Client: The target is a four helix bundle protein: MHKVEDLKIWNKAMNLTKQIYLLATKLPLEERFGLASQIKRCAVSIPSNIAEGAGRNSKKEFKHFLGIANGSSYELHTQLTLLIDLNLISENKIKPIKELCVEIQKMNYSLQKSLVNKELNTQY

The starting minibinder is: SEEEFEVLKEFLQALIDDLKKRAGATLEQAKKLIESFVKADKEIDEEEAEKLKKAAEEIYKENQ

Co-folded model of the target and the binder:
Amino acid sequence: MHKVEDLKIWNKAMNLTKQIYLLATKLPLEERFGLASQIKRCAVSIPSNIAEGAGRNSKKEFKHFLGIANGSSYELHTQLTLLIDLNLISENKIKPIKELCVEIQKMNYSLQKSLVNKELNTQY
Amino acid sequence: SEEEFEVLKEFLQALIDDLKKRAGATLEQAKKLIESFVKADKEIDEEEAEKLKKAAEEIYKENQ
Repeated sequence: MHKVEDLKIWNKAMNLTKQIYLLATKLPLEERFGLASQIKRCAVSIPSNIAEGAGRNSKKEFKHFLGIANGSSYELHTQLTLLIDLNLISENKIKPIKELCVEIQKMNYSLQKSLVNKELNTQY
Repeated sequence: SEEEFEVLKEFLQALIDDLKKRAGATLEQAKKLIESFVKADKEIDEEEAEKLKKAAEEIYKENQ
């Protein structure tokens, strides 16, 4: 079983989610049940799915939940782009959060690939 | 700040609520994950960290 707290991707996903929660407070009150709620929900899904996958004690299941987490990360990336395009939050504030999101996507791909390769040999 | 602390509490509440729905997560796992995150975050001091850990435990107890 993988220790989730030792996974670099999980720690970055937790930091991303924290940043999203702080970012959401800058949205207008009328977005409380709209985009603010949506970005928070997508963000929480990322570390949650990584943790669930790691807890399953199966590389196949871990890869599956990493896939779900990655889907949430792309959905979040789209929503962050919408915040810029709708002029709700400045690009300067969102850009580093989008970069962290992309970094997590790249780490997710690498981790999924290593889980497939680990059925043949081992490297993390 | 006090506003940032309340936002962090909301985040941890949402994380715990989501983890409770999952077969691969346990209360002990959720507690370890929160403790690890809070300890690793340089922007959270020891006093805030302890308050957040207590809040997380209370949230989990409420929903057992």

Consultant: All structures and binding outcomes here are computed predictions, not measurements.

Client: In the binder's first helix, Glu10 rests against target Tyr21 and forms a salt bridge with target Lys40. How is binding affected by changing glutamate 10 to tyrosine?

Consultant: Very negatively, in the prediction. No reliable bound arrangement emerges, possibly because tyrosine cannot supply the charge that pairs with Lys40.

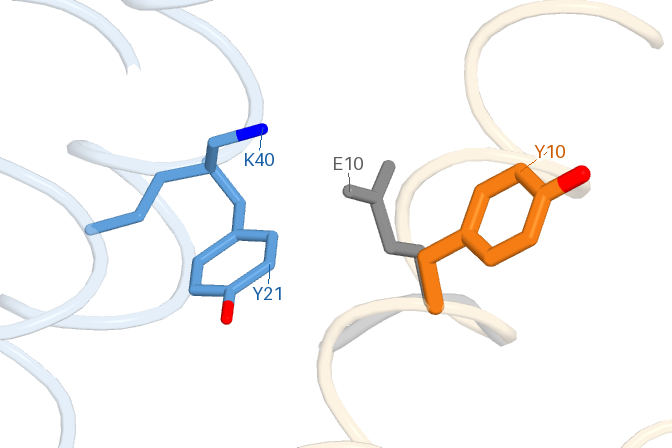
Glutamate 10 to tyrosine, with the old side chain gray, the new one orange, and target Tyr21 and Lys40 blue. In every panel, a dashed line is a polar contact in that particular model; a bond that most other predictions lack is treated as absent in the text.

Client: Binder Ala23 grazes target Glu52 and Arg56, while second-helix Phe37 lies against target Met14 and Lys18. What does changing alanine 23 to phenylalanine and phenylalanine 37 to methionine do?

Consultant: It greatly weakens predicted binding, leaving the binder's placement uncertain. Added bulk at 23 or lost aromatic packing at 37 could be responsible.

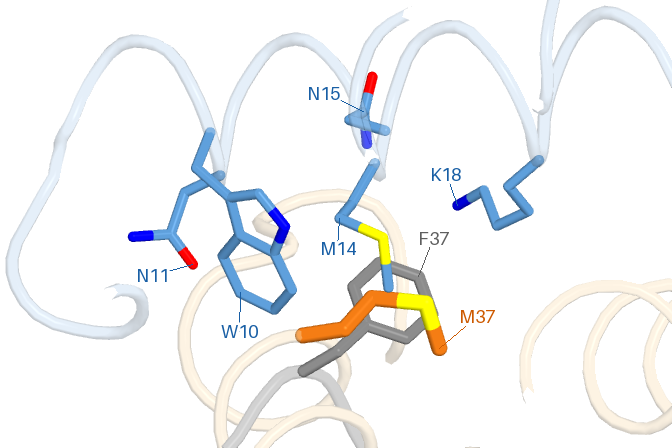
Phenylalanine 37 to methionine, with target Trp10, Met14 and Lys18.

Client: First-helix Arg22 touches target Ser48, hydrogen-bonds to Asn49 and pairs with Glu52. Describe the predicted affinity after changing arginine 22 to glutamine.

Consultant: It holds steady, and the parent sequence stays. Glutamine only brushes target Asn49, Glu52 and Arg56, while binder Phe11 and Ala14 gain contact with target Val44. The salt bridge seems dispensable, or that packing compensates.

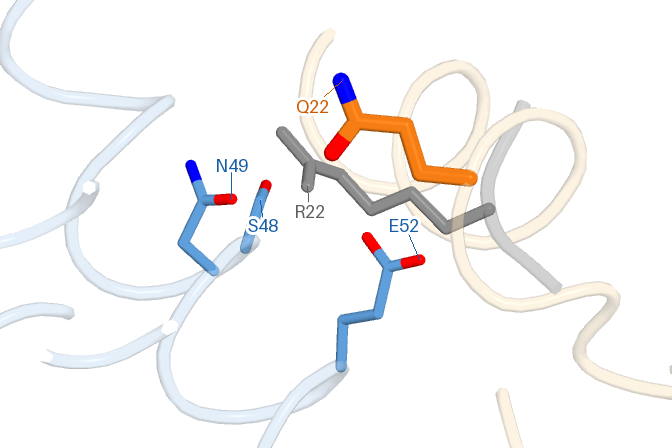
Arginine 22 to glutamine, with target Ser48, Asn49 and Glu52.

Client: Is it bad news to change that same arginine 22 to asparagine, along with serine 36 to tyrosine? Ser36, in the second helix, touches target Glu5.

Consultant: Yes, predicted binding is weaker. Tyr36 hydrogen-bonds to the Glu5 backbone and reaches target Trp10 and Asn11, but Asn22 hardly reaches arginine's former partners. Added contacts evidently guarantee nothing, though neither change can be blamed alone.

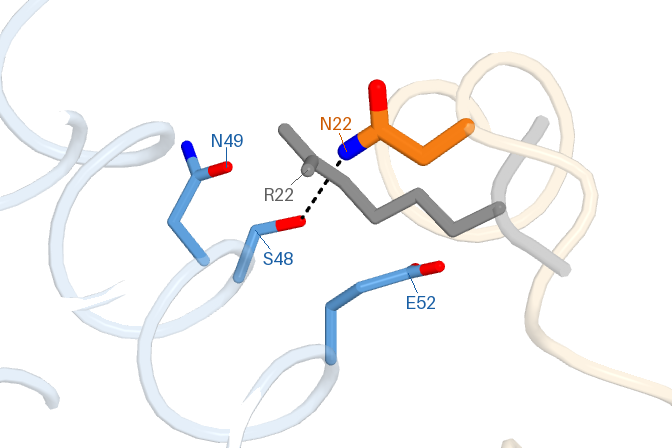
Arginine 22 to asparagine, with target Ser48, Asn49 and Glu52.

Client: First-helix Leu8 leans on target Lys18. Does changing leucine 8 to phenylalanine favour or disfavour binding?

Consultant: It strongly disfavours modelled binding, and no dependable complex appears. The rigid ring may not fit where leucine does.

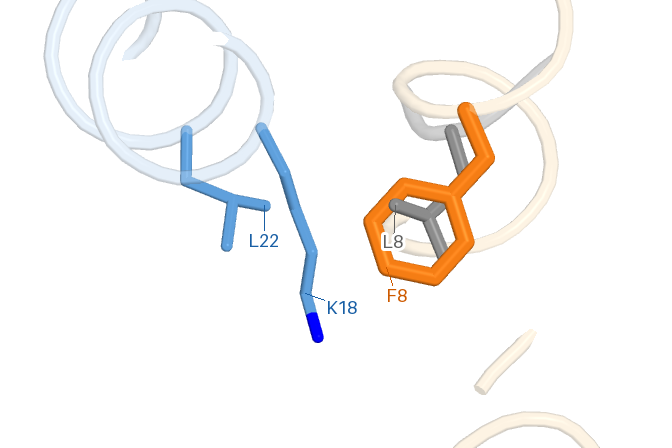
Leucine 8 to phenylalanine, with target Lys18 and Leu22.

Client: Along that helix, Phe11 nestles among target Met14, Thr17, Lys18 and Tyr21, and Ala14 skims target Tyr21 and Val44. How is binding affected by phenylalanine 11 to tryptophan plus alanine 14 to tyrosine?

Consultant: It is predicted to suffer badly, with no trustworthy placement. Enlarging two neighbouring side chains probably overcrowds this face.

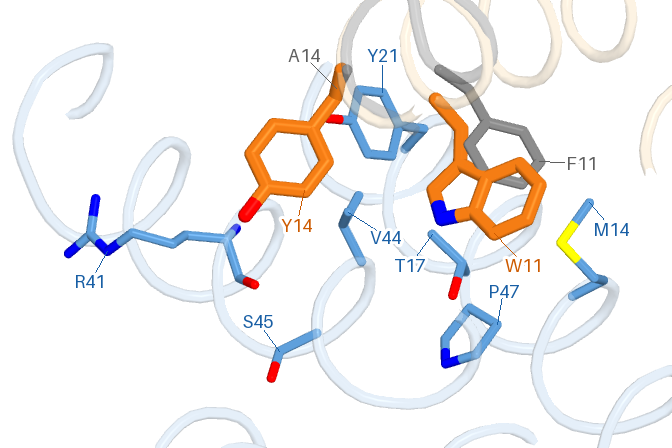
Phenylalanine 11 to tryptophan and alanine 14 to tyrosine, overlaid on the parent sequence's pose, with target Met14, Tyr21 and Val44.

Client: What does alanine 14 to tryptophan do alone, at that lightly touching position?

Consultant: It sharply weakens predicted binding. No convincing complex forms, suggesting too little room for a large ring beside target Tyr21 and Val44.

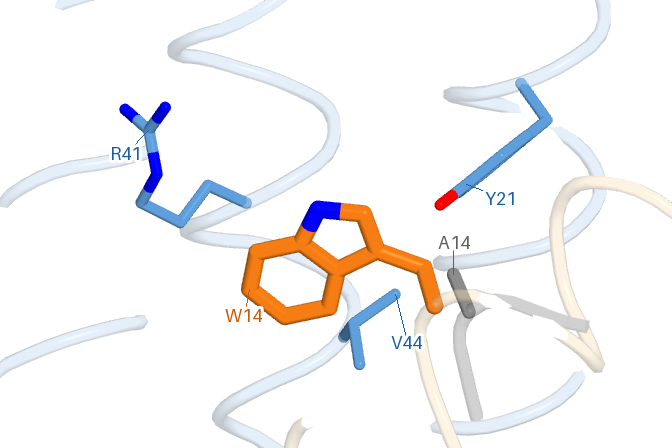
Alanine 14 to tryptophan, with target Tyr21, Arg41 and Val44.

Client: Back at the binder's contact with target Tyr21 and Lys40, describe the effect of glutamate 10 to phenylalanine.

Consultant: Predicted affinity falls steeply, again without a settled arrangement. Both aromatic replacements fare badly, which points to a need for the acid, or to a poor fit for rings.

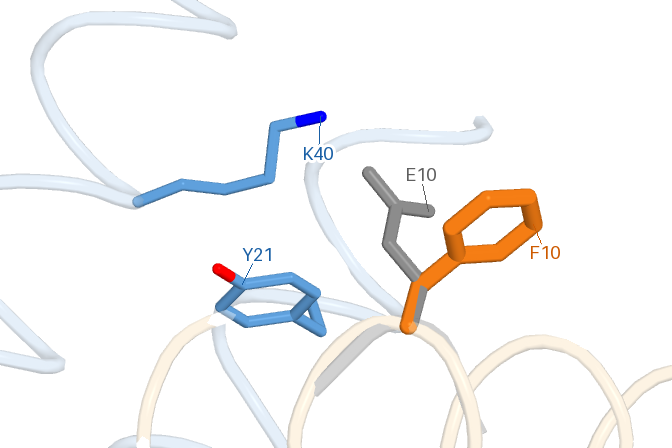
Glutamate 10 to phenylalanine, with target Tyr21 and Lys40.

Client: Is phenylalanine 11 to leucine with arginine 22 to histidine bad news? The old residues meet the target around Tyr21 and Glu52, respectively.

Consultant: Yes, very bad for predicted binding, and the candidate cannot be placed reliably. Leucine may underfill the space phenylalanine occupies, although histidine could contribute.

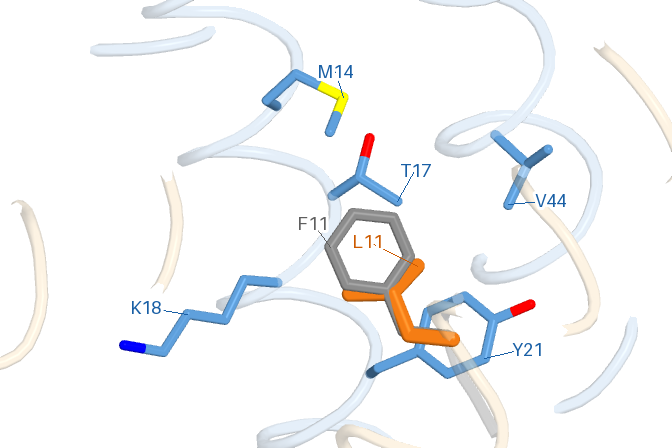
Phenylalanine 11 to leucine, with target Met14, Thr17, Lys18 and Tyr21.

Client: Comment on arginine 22 to lysine plus alanine 23 to lysine, both beside target Glu52.

Consultant: The pair disfavours predicted binding. Lys22 touches target Asn49 and Glu52 without arginine's hydrogen bond or salt bridge. Lys23 sits near target Arg56, so repulsion between positive charges is a plausible cost.

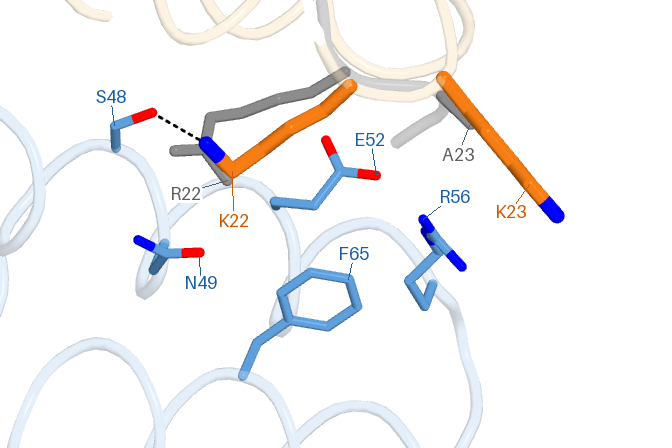
Arginine 22 to lysine and alanine 23 to lysine, with target Asn49, Glu52 and Arg56.

Client: First-helix Leu19 contacts target Ser48. How is binding affected by leucine 19 to isoleucine?

Consultant: Negatively, as modelled. Ile19 keeps no consistent target contact. Isoleucine branches closer to the backbone, which may spoil its reach or suit the helix less well.

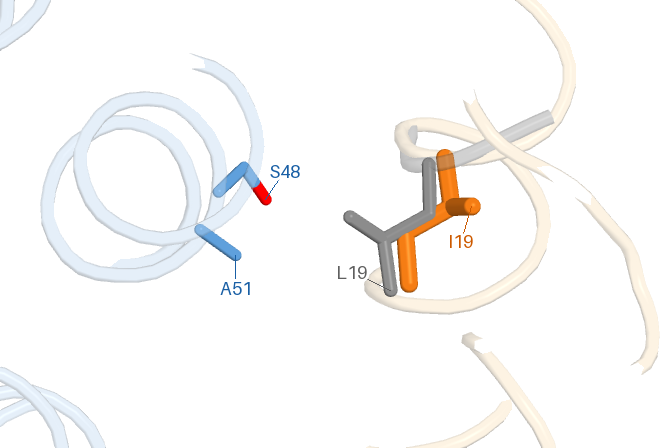
Leucine 19 to isoleucine, with target Ser48 and Ala51.

Client: Glu48, in the binder's third helix, makes no lasting target contact. What does glutamate 48 to leucine do?

Consultant: It strengthens predicted binding, and this candidate becomes the parent sequence. Leu48 also stays off the target. Elsewhere, binder Asp41 gains a hydrogen bond to target Asn15, and binder Glu4 leaves target Leu22. The benefit may be indirect, through the binder's own fold.

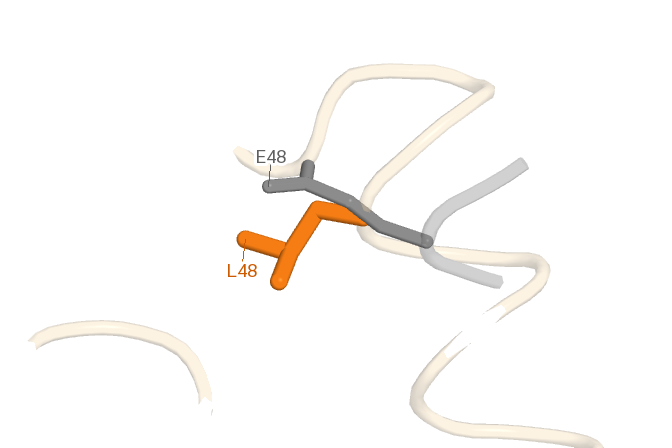
Glutamate 48 to leucine, with no target residue near enough to draw.

Client: Binder Gln13 and Ala40, in the first and second helices, also lack stable target contacts. Describe the effect of glutamine 13 to arginine with alanine 40 to asparagine.

Consultant: Predicted affinity rises, and both join the parent sequence. Neither new residue consistently touches the target in this candidate, so the contacts leave the gain unexplained.

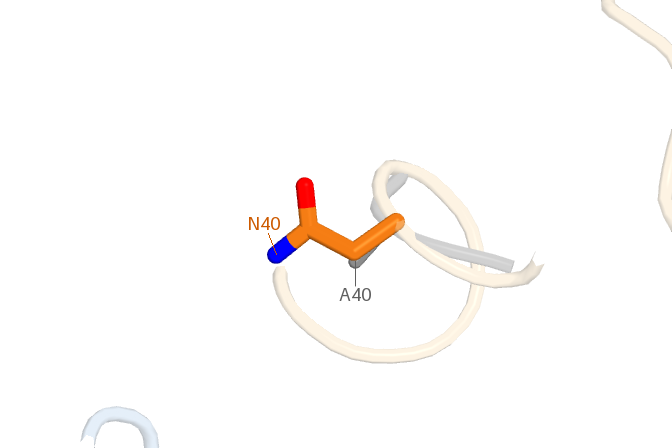
Alanine 40 to asparagine, with no target residue near enough to draw.

Client: Glu43, in a binder loop, forms a salt bridge with target Lys18. Is glutamate 43 to aspartate bad news?

Consultant: It is predicted to be neither good nor bad, so Glu43 stays. The shorter acid keeps the bridge, suggesting that charge matters more than length. A separate bridge, from binder Lys32 to target Glu5, disappears without evident cost.

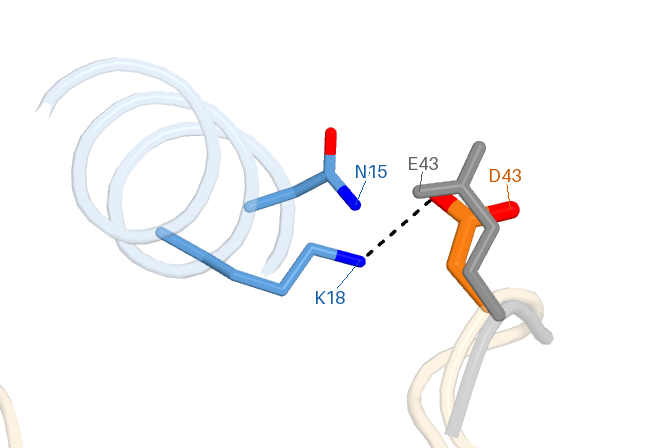
Glutamate 43 to aspartate, with target Asn15 and Lys18.

Client: Does arginine 22 to threonine with glutamate 43 to tyrosine favour binding? The old residues pair with target Glu52 and Lys18, respectively.

Consultant: It disfavours computed binding. Thr22 hydrogen-bonds to Glu52, and Tyr43 only grazes Lys18. Giving up both salt bridges may explain the decline.

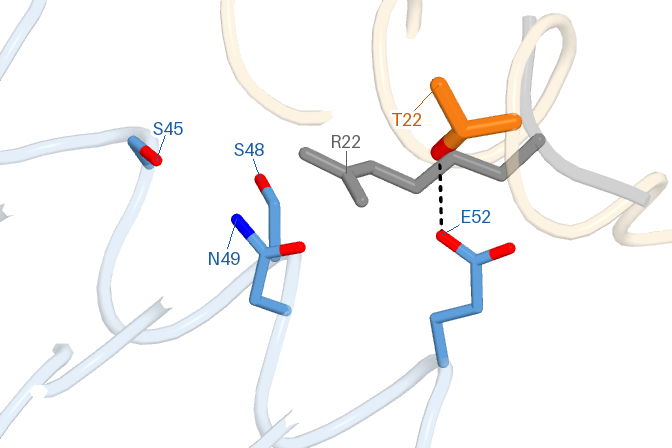
Arginine 22 to threonine, with target Ser48, Asn49 and Glu52.

Client: In the second helix, Lys32 pairs with target Glu5 near target Lys3, and Leu33 sits against target Val4, Glu5 and Trp10. How is binding affected by lysine 32 to isoleucine plus leucine 33 to isoleucine?

Consultant: Very negatively, by prediction. Ile32 scarcely meets Glu5, and Ile33 retains only Val4 and Trp10. Binder Leu19 and Arg22 also slip from target Ser48. Adjacent isoleucines may unsettle the helix while loosening its hold on Glu5.

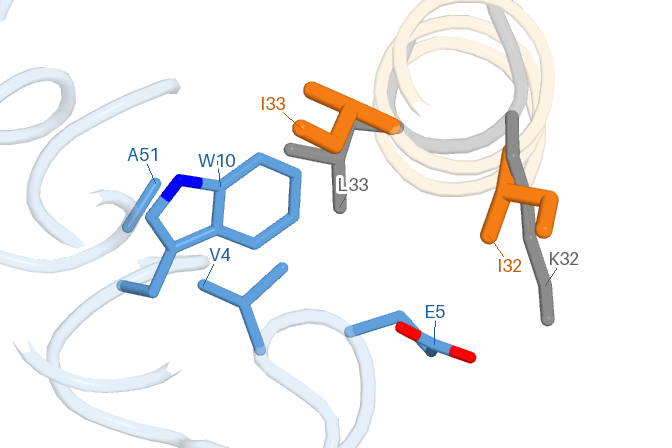
Lysine 32 to isoleucine and leucine 33 to isoleucine, with target Val4, Glu5 and Trp10.

Client: Binder Leu8 touches target Lys18, while loop residue Asp41 forms a salt bridge with that lysine and hydrogen-bonds to target Asn15. What do leucine 8 to glutamine and aspartate 41 to glutamine do?

Consultant: They greatly weaken predicted binding. Gln8 still touches Lys18 and Gln41 hydrogen-bonds to it, but the Asn15 bond goes. Lys18 also loses its bridges to binder positions 41 and 43 and its contact with binder Phe37. Disruption of this network is a likely cause.

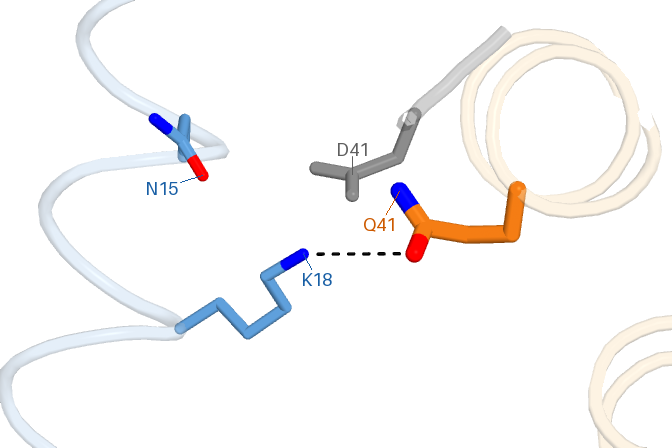
Aspartate 41 to glutamine, with target Asn15 and Lys18.

Client: Describe the effect of alanine 23 to serine, where the binder brushes target Glu52 and Arg56.

Consultant: Predicted affinity holds steady, and alanine stays. Serine makes the same glancing contacts, so its hydroxyl apparently adds little.

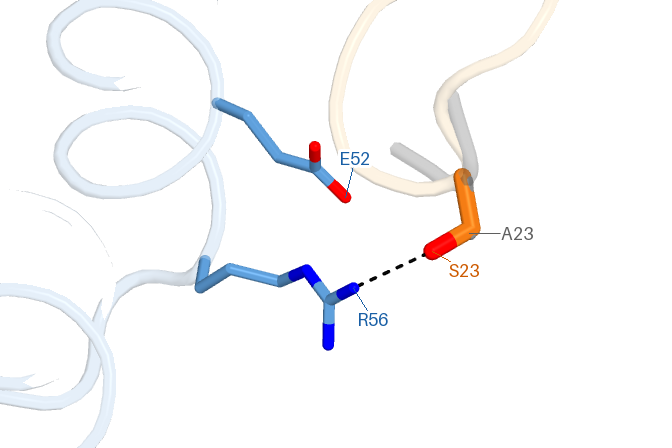
Alanine 23 to serine, with target Glu52 and Arg56.

Client: Is alanine 14 to glutamate with leucine 33 to methionine bad news? Ala14 skims target Tyr21 and Val44, and Leu33 meets target Val4, Glu5 and Trp10.

Consultant: No, it is good news for predicted binding, and both are kept. Glu14 forms a salt bridge with target Arg41 and lies against Val44, while Met33 retains Val4 and Trp10. Binder Phe11 and Leu15 gain contact with target Val44 and Pro47, respectively. A flexible acid may suit position 14 where rings do not, but methionine's share cannot be separated.

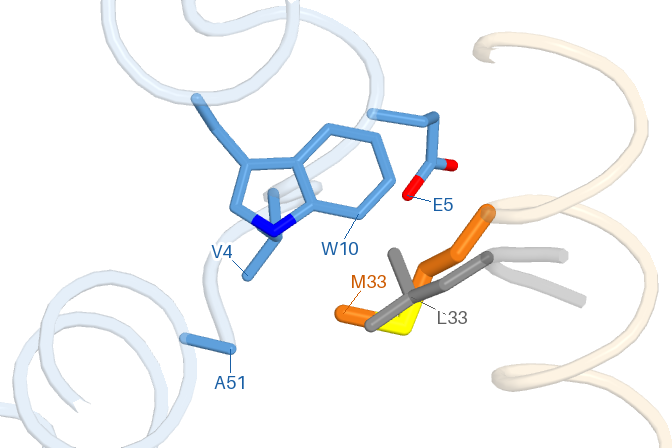
Leucine 33 to methionine, with target Val4, Glu5 and Trp10.

Client: Which candidate is best overall?

Consultant: That one, with a confidently modelled interface and far better predicted binding than the start. It carries glutamine 13 to arginine, alanine 14 to glutamate, leucine 33 to methionine, alanine 40 to asparagine and glutamate 48 to leucine.

Its sequence is: SEEEFEVLKEFLRELIDDLKKRAGATLEQAKKMIESFVKNDKEIDEELAEKLKKAAEEIYKENQ

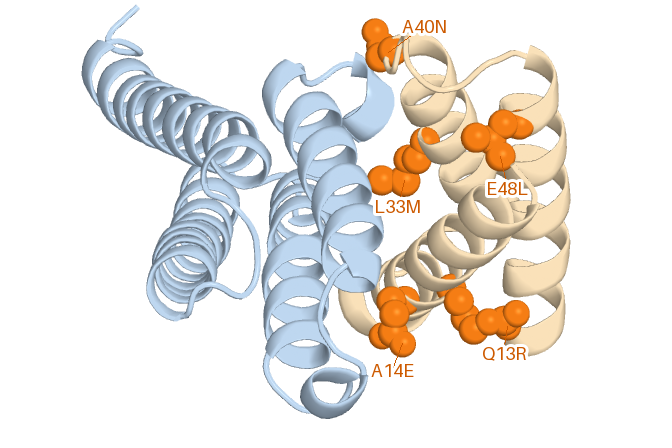
The final complex, with the target pale blue, the binder pale orange and side chains that differ from the start as orange spheres.

Client: What does this target want from a binder?

Consultant: The predictions favour a hydrophobic centre bordered by acids. Binder Val7, Leu8, Phe11, Leu15 and Phe37 cover the target around Met14, Lys18, Tyr21 and Leu22, while Met33 covers target Val4 and Trp10. Binder Glu10 pairs with target Lys40, Glu14 and Asp18 with target Arg41, and Asp41 and either acid at 43 with target Lys18.

On the binder, they also favour arginine or glutamine at 22, a small residue at 23, leucine at 19 and 48, and Arg13 together with Asn40, which touches target Asn11 in the final complex. They argue against aromatic rings at binder positions 8, 10 and 14. Less certainly, since the evidence comes from paired changes, they discourage replacing Phe11 or Phe37, putting lysine at 23 or isoleucines at 32 and 33, and neutralising the loop acids.